Side-chain substitutions in a minibinder against a HutD family protein

The surface covered by the binder was a largely hydrophobic one, formed by beta strands and adjoining loops of a HutD family protein from Gammaproteobacteria. The binder, a 65-residue miniprotein, met it mainly with its own strands and a helix. All structures and binding outcomes here are computational predictions, computed rather than measured, and only experiment could confirm them.

Target sequence: FNLMWKRELLQAELLHRPLVGSMFFFCEPGVAWALHLLAGQAQFGADSGLPALQAGDTAWLAAGERQRHALSGGGELLAIRVCAAGA

Starting binder sequence: SSEVEAEAEVKEDGVYLRIRAIKRDGKYYANIEISDEERKFKLNLLIELNKEQFENLKRMLESVQ

Predicted structure:
């Protein structure tokens, strides 16, 4: 299930889904992600510079220059997209 | 001690989201609180950040003030 919140100033999207194979997360100016692994194990692509996730771990993908983060593994993932609705 | 340096929150129709940038004992954190009354879902995450990530989060939260 996906949950969405919207306000003029802050927008958020919550995705709760199984992690099977690879997923991709895109950061850009004003867009960040929090990735929380509920179950299983997962690892990021080498260019993300992030440690692997075990169940109970959370990673923060900072807003900034456009960057794709690949997350691979198996389990249950909670992904939170945070977007500053800027000018 | 802890200090909330920036935050943003959204409350609408039983859905709640709060994101805070917290500095505590020389360390930097994102705190994310989410609840949804309809789905009976609650989550509270505390994520340690490096300084660059923290300053980036602060700017993001401040831009929605």
């Amino acid at each position: 299930f996906n949950l969405m919140w919207k306000r003029e100033l802050l927008q958020a999207e919550l995705l709760h889904r199984p992690l099977v194979g690879s997923m991709f997360f895109f950061c850009e100016p004003g867009v960040a992600w929090a990735l929380h692994l509920l179950a299983g194990q997962a690892q990021f692509g080498a260019d993300s510079g992030l440690p692997a996730l075990q169940a109970g771990d959370t990673a923060w993908l900072a807003a900034g220059e456009r960057q794709r983060h690949a997350l691979s593994g198996g389990g249950e993932l909670l992904a939170i997209r945070v977007c500053a609705a800027g000018a | 001690s802890s200090e909330v340096e920036a935050e943003a929150e959204v409350k609408e129709d039983g859905v709640y989201l709060r994101i805070r940038a917290i500095k505590r004992d020389g360390k930097y954190y994102a705190n994310i609180e989410i609840s949804d009354e309809e789905r009976k879902f609650k989550l509270n995450l505390l994520i340690e950040l490096n300084k660059e990530q923290f300053e980036n989060l602060k700017r993001m939260l401040e831009s929605v003030q």

Each round altered the best design up to that point, called the parent, and was compared with it.

(1) The first round put phenylalanine in place of both Leu43 and Leu49 of the binder. Leu43, on the fourth strand, had rested against target Leu78, and Leu49, in the following loop, against target Trp60. In short, the pair was predicted to weaken binding, and it was dropped. The variant could not be placed reliably on the target. Rigid rings may have fitted poorly where leucines had sat, though neither could be blamed individually.

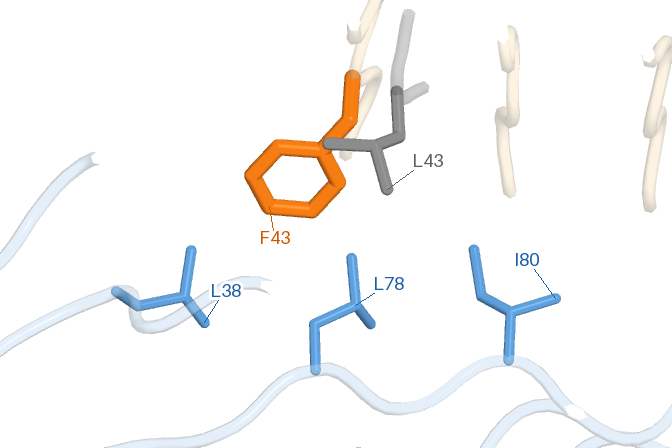
Phenylalanine in place of binder Leu43 near target Leu38, Leu78 and Ile80, with the old side chain gray, the new one orange and target residues blue. Each close-up shows one of several predicted models, with close polar atoms joined by dashes; only those that persist from model to model count as bonds in the text.

(2) Isoleucine was tried in place of Ala8, on the binder's first strand, with arginine in place of Leu57, on its helix. Ala8 had only grazed target Leu10, while Leu57 had lain against target Trp60. For this binder, the combination was predicted to hinder binding severely, and the parent was kept. No dependable arrangement of the complex emerged. Burying a long, charged arginine is costly and offered one explanation, although the added bulk at position 8 could also have contributed.

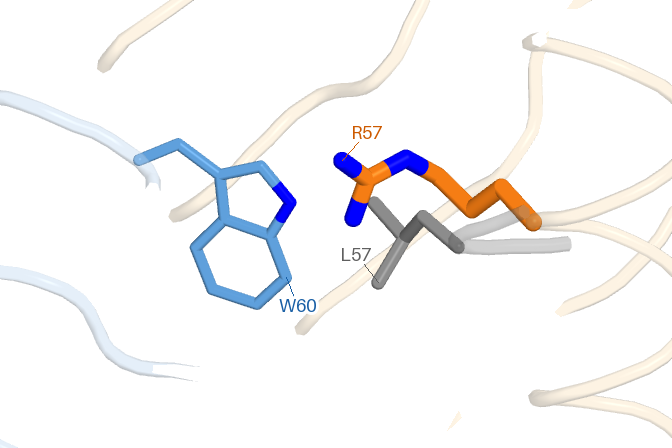
Arginine in place of binder Leu57, beside target Trp60.

(3) Tyrosine alone was put in place of Leu49, the binder loop residue touching target Trp60. This left the binder's predicted hold on the target much looser than the parent's, and it was discarded. The model gave no trustworthy position for the binder. As the only change, the tyrosine suggested that this spot beside Trp60 accommodated a large aromatic ring poorly, in keeping with round 1.

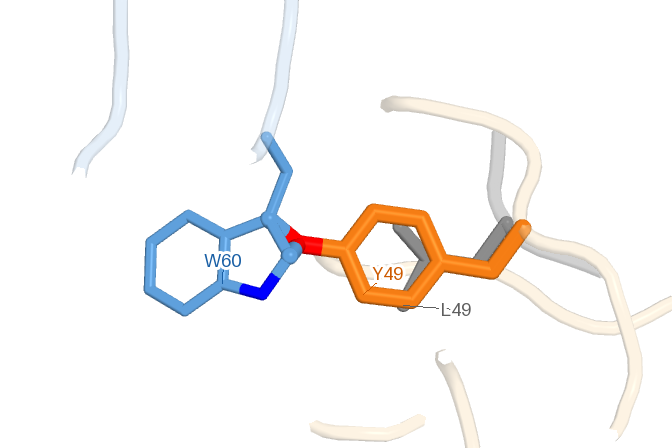
Tyrosine in place of binder Leu49, beside target Trp60.

(4) On the binder's second strand, alanine went in place of Val15, which had contacted target Trp5, and lysine in place of Ile19, which had contacted target Val82. The expected result was far worse binding, so the parent stood. How the variant would sit remained uncertain. Alanine offers less nonpolar surface than valine, and lysine would bring a charge to a hydrophobic patch; either might have accounted for the loss.

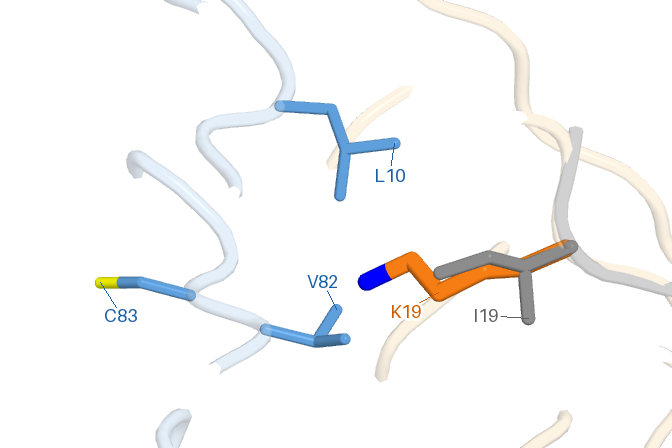
Lysine in place of binder Ile19, overlaid on the parent's pose, with target Leu10, Val82 and Cys83.

(5) Glutamine was introduced in place of Val10, together with valine in place of Leu49. On the binder's first strand, Val10 had touched target Arg7 and Leu10, while Leu49 had touched target Trp60. The pair was predicted to help binding greatly, and this design became the parent. Gln10 stayed against Arg7 and formed a hydrogen bond to the backbone of Leu10, and Val49 still met Trp60. Binder Glu12, Leu17 and Ala30 gained contacts with target Arg7, Leu10 and Trp60, respectively. Binder Phe41 and Met60 lost contact with target Leu78 and Val82, respectively, and binder Asn56 lost its hydrogen bond to the backbone of target Ala63. An amide able to pair with exposed backbone and a more compact loop residue were both plausible advantages, but their contributions could not be separated.

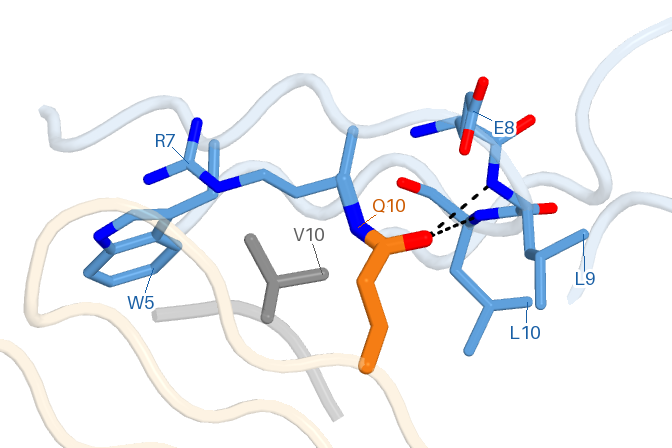
Glutamine in place of binder Val10, with target Trp5, Arg7, Glu8, Leu9 and Leu10.

(6) Aspartate was placed at binder position 12 in place of the glutamate that lay against target Arg7, and isoleucine in place of Leu57, which lay against target Trp60. The modelled hold became much looser than the parent's, and neither substitution was retained. Yet Asp12 formed a salt bridge with Arg7, and Ile57 still touched Trp60. The contacts did not explain the loss, and a new charge pair was evidently no guarantee of a better prediction.

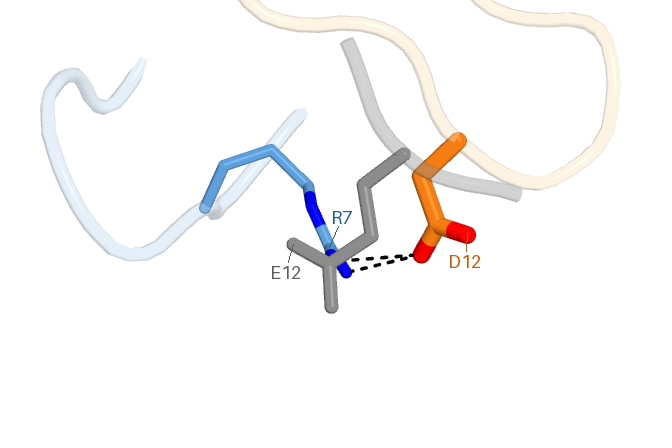
Aspartate in place of binder Glu12, beside target Arg7.

(7) The binder's helix received leucine in place of Gln53 and histidine in place of Met60. Gln53 had hydrogen-bonded to the backbone of target Trp60, and Met60 had rested on target Gly30. Put briefly, binding was expected to be much poorer, and the variant was set aside. No binding arrangement was predicted with confidence. Leucine's side chain cannot form hydrogen bonds, and histidine is stiffer and more polar than methionine, so both were possible causes.

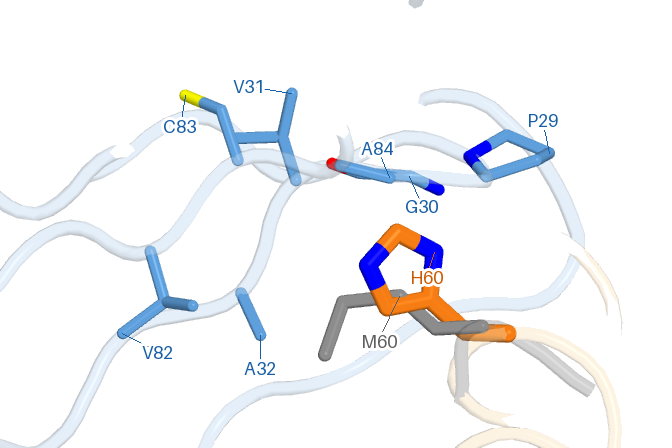
Histidine in place of binder Met60, overlaid on the parent's pose, with target Pro29 to Ala32 and Val82 to Ala84.

(8) On the binder's third strand, leucine went in place of Ala30, a neighbor of target Trp60, and valine in place of Ile34, a neighbor of target Trp5. Together they were computed to hinder binding badly and were not kept. The binder's placement was too uncertain to yield contacts. Crowding at one tryptophan or a gap at the other could have been responsible.

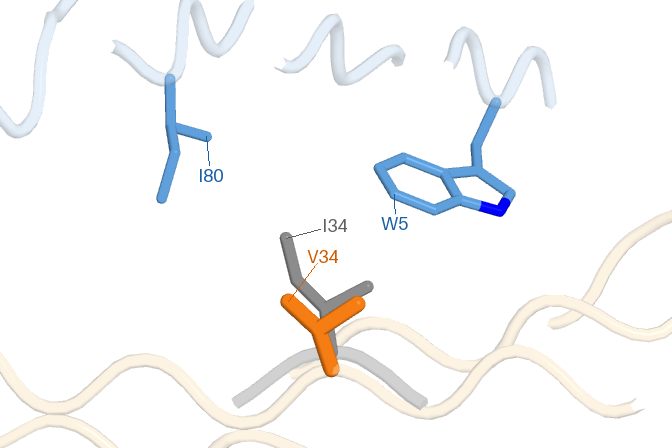
Valine in place of binder Ile34, overlaid on the parent's pose, with target Trp5 and Ile80.

(9) Phenylalanine was tested by itself in place of binder Met60, the helix residue resting on target Gly30. It left the predicted hold looser, and the parent was unchanged. The ring reached target Leu10, Val82 and Cys83 as well as Gly30, while binder Ala8 lost touch with Leu10. Despite that wider reach, a rigid ring perhaps followed the surface less well than flexible methionine.

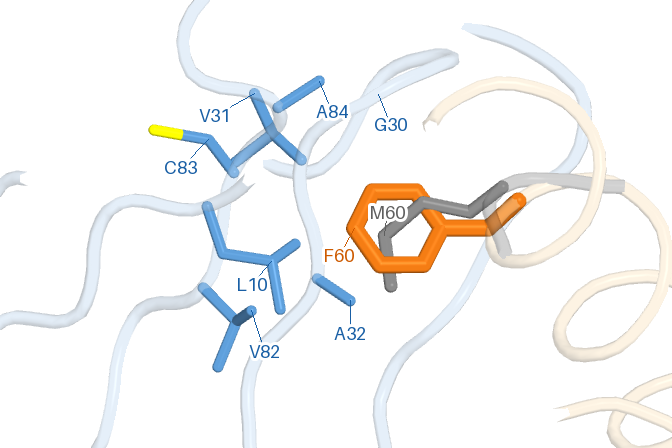
Phenylalanine in place of binder Met60, with target Leu10, Gly30 to Ala32 and Val82 to Ala84.

(10) Leucine was put in place of Ile19, which from the binder's second strand had touched target Leu10 and Val82. The prediction was better binding, and the design became the parent. Leu19 kept Leu10 but exchanged Val82 for target Trp60, while binder Val64 lost contact with Leu10. Since the two side chains share their size and nonpolar character, the gain probably came from shape, with leucine's more distant branch point suiting the space between Leu10 and Trp60.

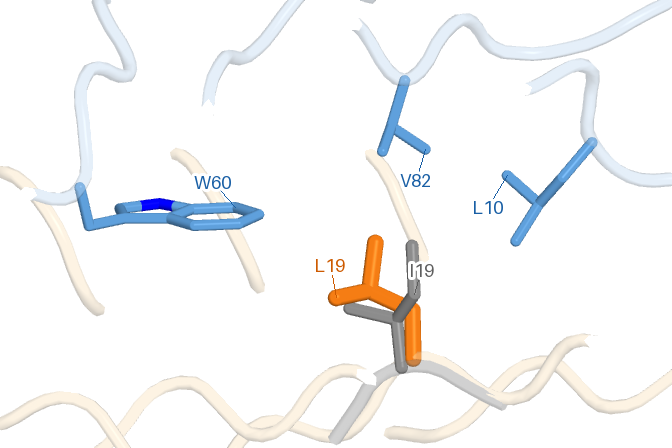
Leucine in place of binder Ile19, with target Leu10, Trp60 and Val82.

(11) Valine was tried in place of Ala30, the binder's small third-strand residue against target Trp60. In this parent it was predicted to hinder binding, and alanine stayed. Val30 still touched Trp60, but binder Asn56 lost a hydrogen bond that the parent had made to the backbone of target Gly64. With the surrounding side chains as they then stood, the extra bulk may have nudged the neighboring helix.

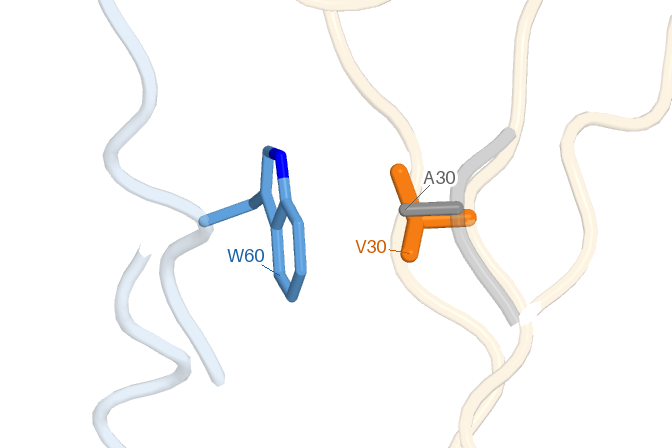
Valine in place of binder Ala30, beside target Trp60.

(12) Phenylalanine in place of binder Met60 was revisited in the parent carrying Leu19, where the methionine touched target Gly30 and Val82. The computed hold was far looser, and the substitution was rejected. Phe60 added contacts with target Leu10, Cys83 and Ala84. Binder Gln10 shifted its packing from target Leu10 to Leu9, binder Leu17 moved from target Ala12 to Trp5 and Arg7, and the bond from binder Asn56 to target Gly64 disappeared. These scattered changes suggested that the ring was accommodated only by disturbing the fit elsewhere.

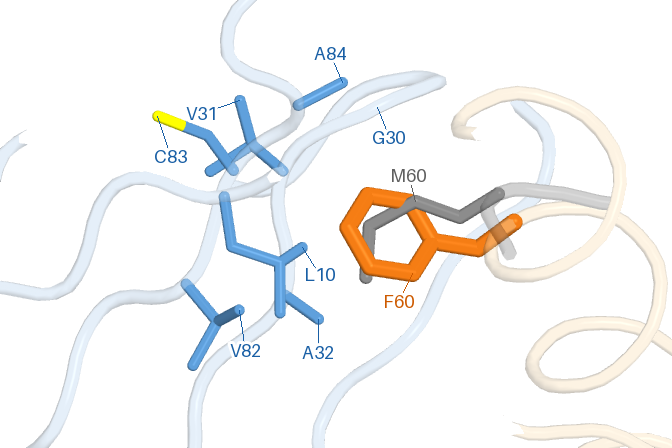
Phenylalanine in place of binder Met60, among target Leu10, Gly30 to Ala32 and Val82 to Ala84.

(13) Tyrosine went in place of binder Leu19, which sat against target Leu10 and Trp60. In sum, much weaker binding was expected, and leucine was retained. No credible complex was obtained. A site that had distinguished leucine from isoleucine probably had little room for a large ring with a polar hydroxyl.

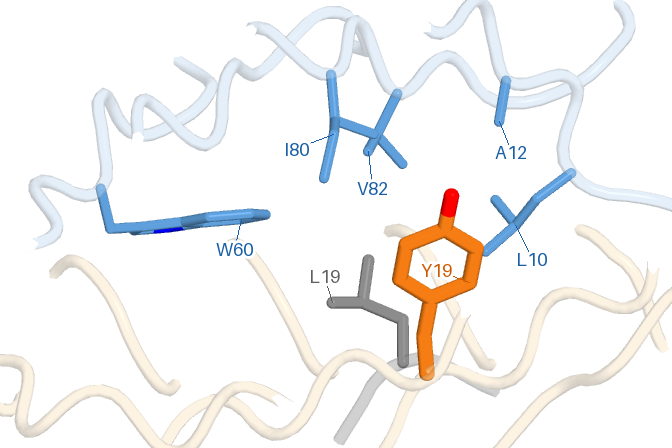
Tyrosine in place of binder Leu19, with target Leu10, Ala12, Trp60, Ile80 and Val82.

(14) Tyrosine in place of binder Val49 was combined with leucine in place of binder Gln53. The valine had lain against target Trp60, and the glutamine had bonded to that residue's backbone. The pair was predicted to hinder binding heavily and was abandoned. The binder again lacked a reliable placement. Tyrosine at position 49 had been enough for such a result in round 3, so the cost of losing Gln53 remained unresolved.

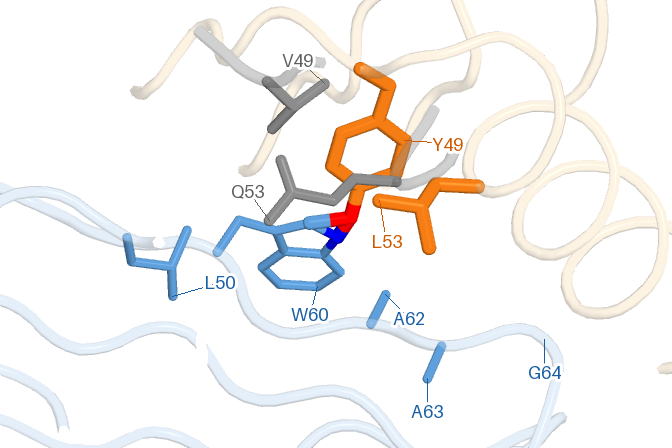
Tyrosine in place of binder Val49 and leucine in place of Gln53, with target Leu50, Trp60 and Ala62 to Gly64.

(15) Threonine was introduced in place of Leu57, the binder helix residue lying against target Trp60. It left the predicted hold much tighter, and the design became the parent. Thr57 formed a hydrogen bond to Trp60, and binder Glu12 gained a backbone hydrogen bond with target Arg7, although the bond from binder Asn56 to target Gly64 was lost. Tryptophan's mostly nonpolar ring carries an NH group, and a short hydroxyl-bearing side chain plausibly suited it in a way that leucine, isoleucine and arginine could not.

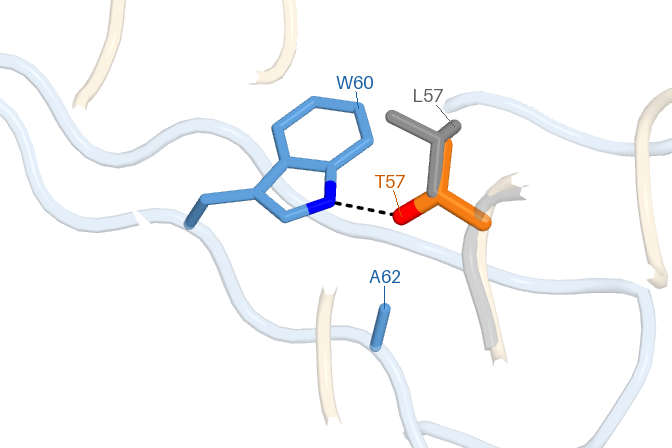
Threonine in place of binder Leu57, with target Trp60 and Ala62.

(16) Valine in place of binder Ala30, still against target Trp60, was tested in the parent carrying Thr57. The expected effect on binding was little or none, and the parent was kept. Val30 preserved the Trp60 contact. The contrast with round 11 may have arisen because the smaller Thr57 left more room, or because the bond from binder Asn56 to target Gly64 was already gone.

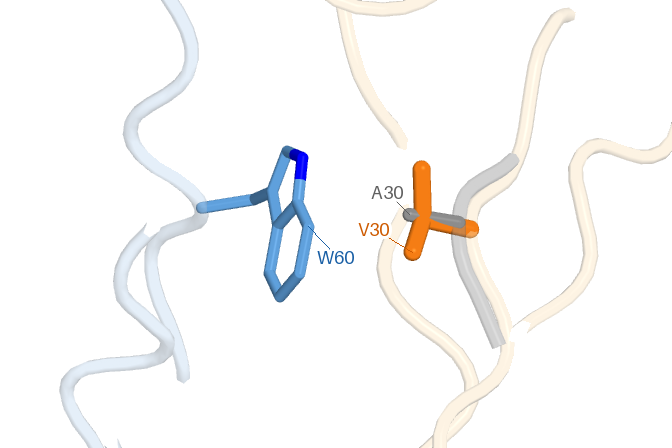
Valine in place of binder Ala30, next to target Trp60.

(17) Glutamine was put in place of Glu7, a residue on the binder's first strand with no persistent target contact. For this binder, the substitution was predicted to be roughly neutral for binding, and it was not adopted. Gln7 likewise stayed clear of the target, which probably explained why removing the charge mattered so little, even though binder Glu12 lost its backbone hydrogen bond with target Arg7.

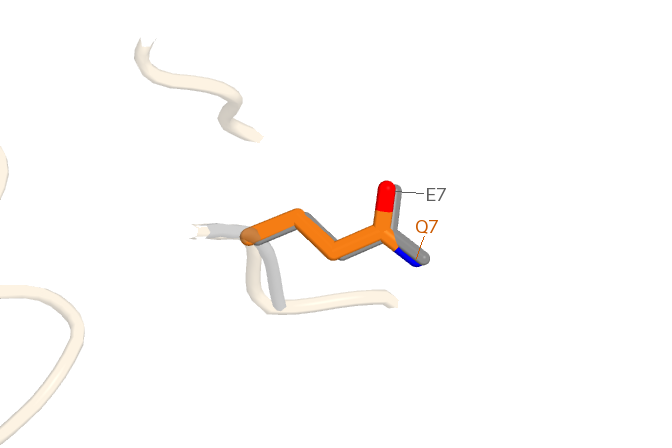
Glutamine in place of binder Glu7, with no target residue near enough to be drawn.

The best design overall came from round 15 and carried Gln10, Leu19, Val49 and Thr57. Its interface was modelled with confidence, and it was predicted to bind far better than the starting design.

Final binder sequence: SSEVEAEAEQKEDGVYLRLRAIKRDGKYYANIEISDEERKFKLNLLIEVNKEQFENTKRMLESVQ

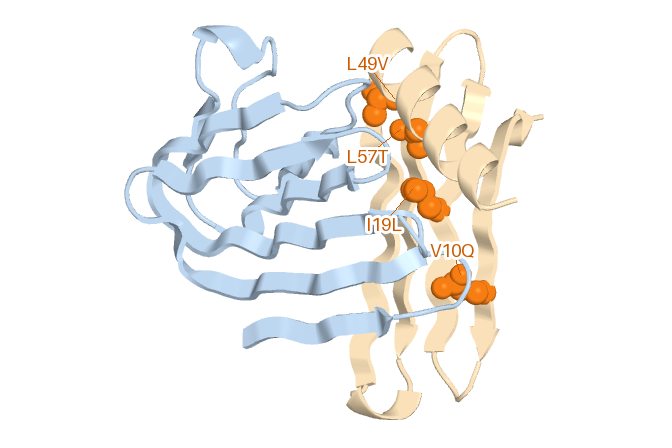
The final complex, with the target pale blue, the binder pale orange and the side chains that differ from the start as orange spheres.

Taken together, the predictions favored a close fit around target Trp60, with compact nonpolar side chains at binder positions 19, 30, 47 and 49 and hydrogen-bonding ones at 53 and 57. Leucine at 19 and threonine at 57 had the clearest support, each having been introduced alone. Alanine sufficed at 30, where valine was at best neutral. Along target Arg7 to Leu10, the favored design offered Gln10 for backbone hydrogen bonding, although its predicted benefit was shared with Val49. Flexible Met60 covered target Gly30 and Val82 to Ala84. Binder Val15, Ile34 and Phe41 against target Trp5, and Leu43 against target Leu78 and Ile80, supplied further hydrophobic packing, but none was tested singly.

The predictions argued against tyrosine at binder positions 19 and 49 and phenylalanine at 60. Less conclusively, since these came in paired substitutions, they disfavored positive charges at 19 and 57 and the loss of the amide at 53. What they favored was a nonpolar surface of matching shape, with short or neutral polar side chains placed where the target offered a hydrogen-bonding partner.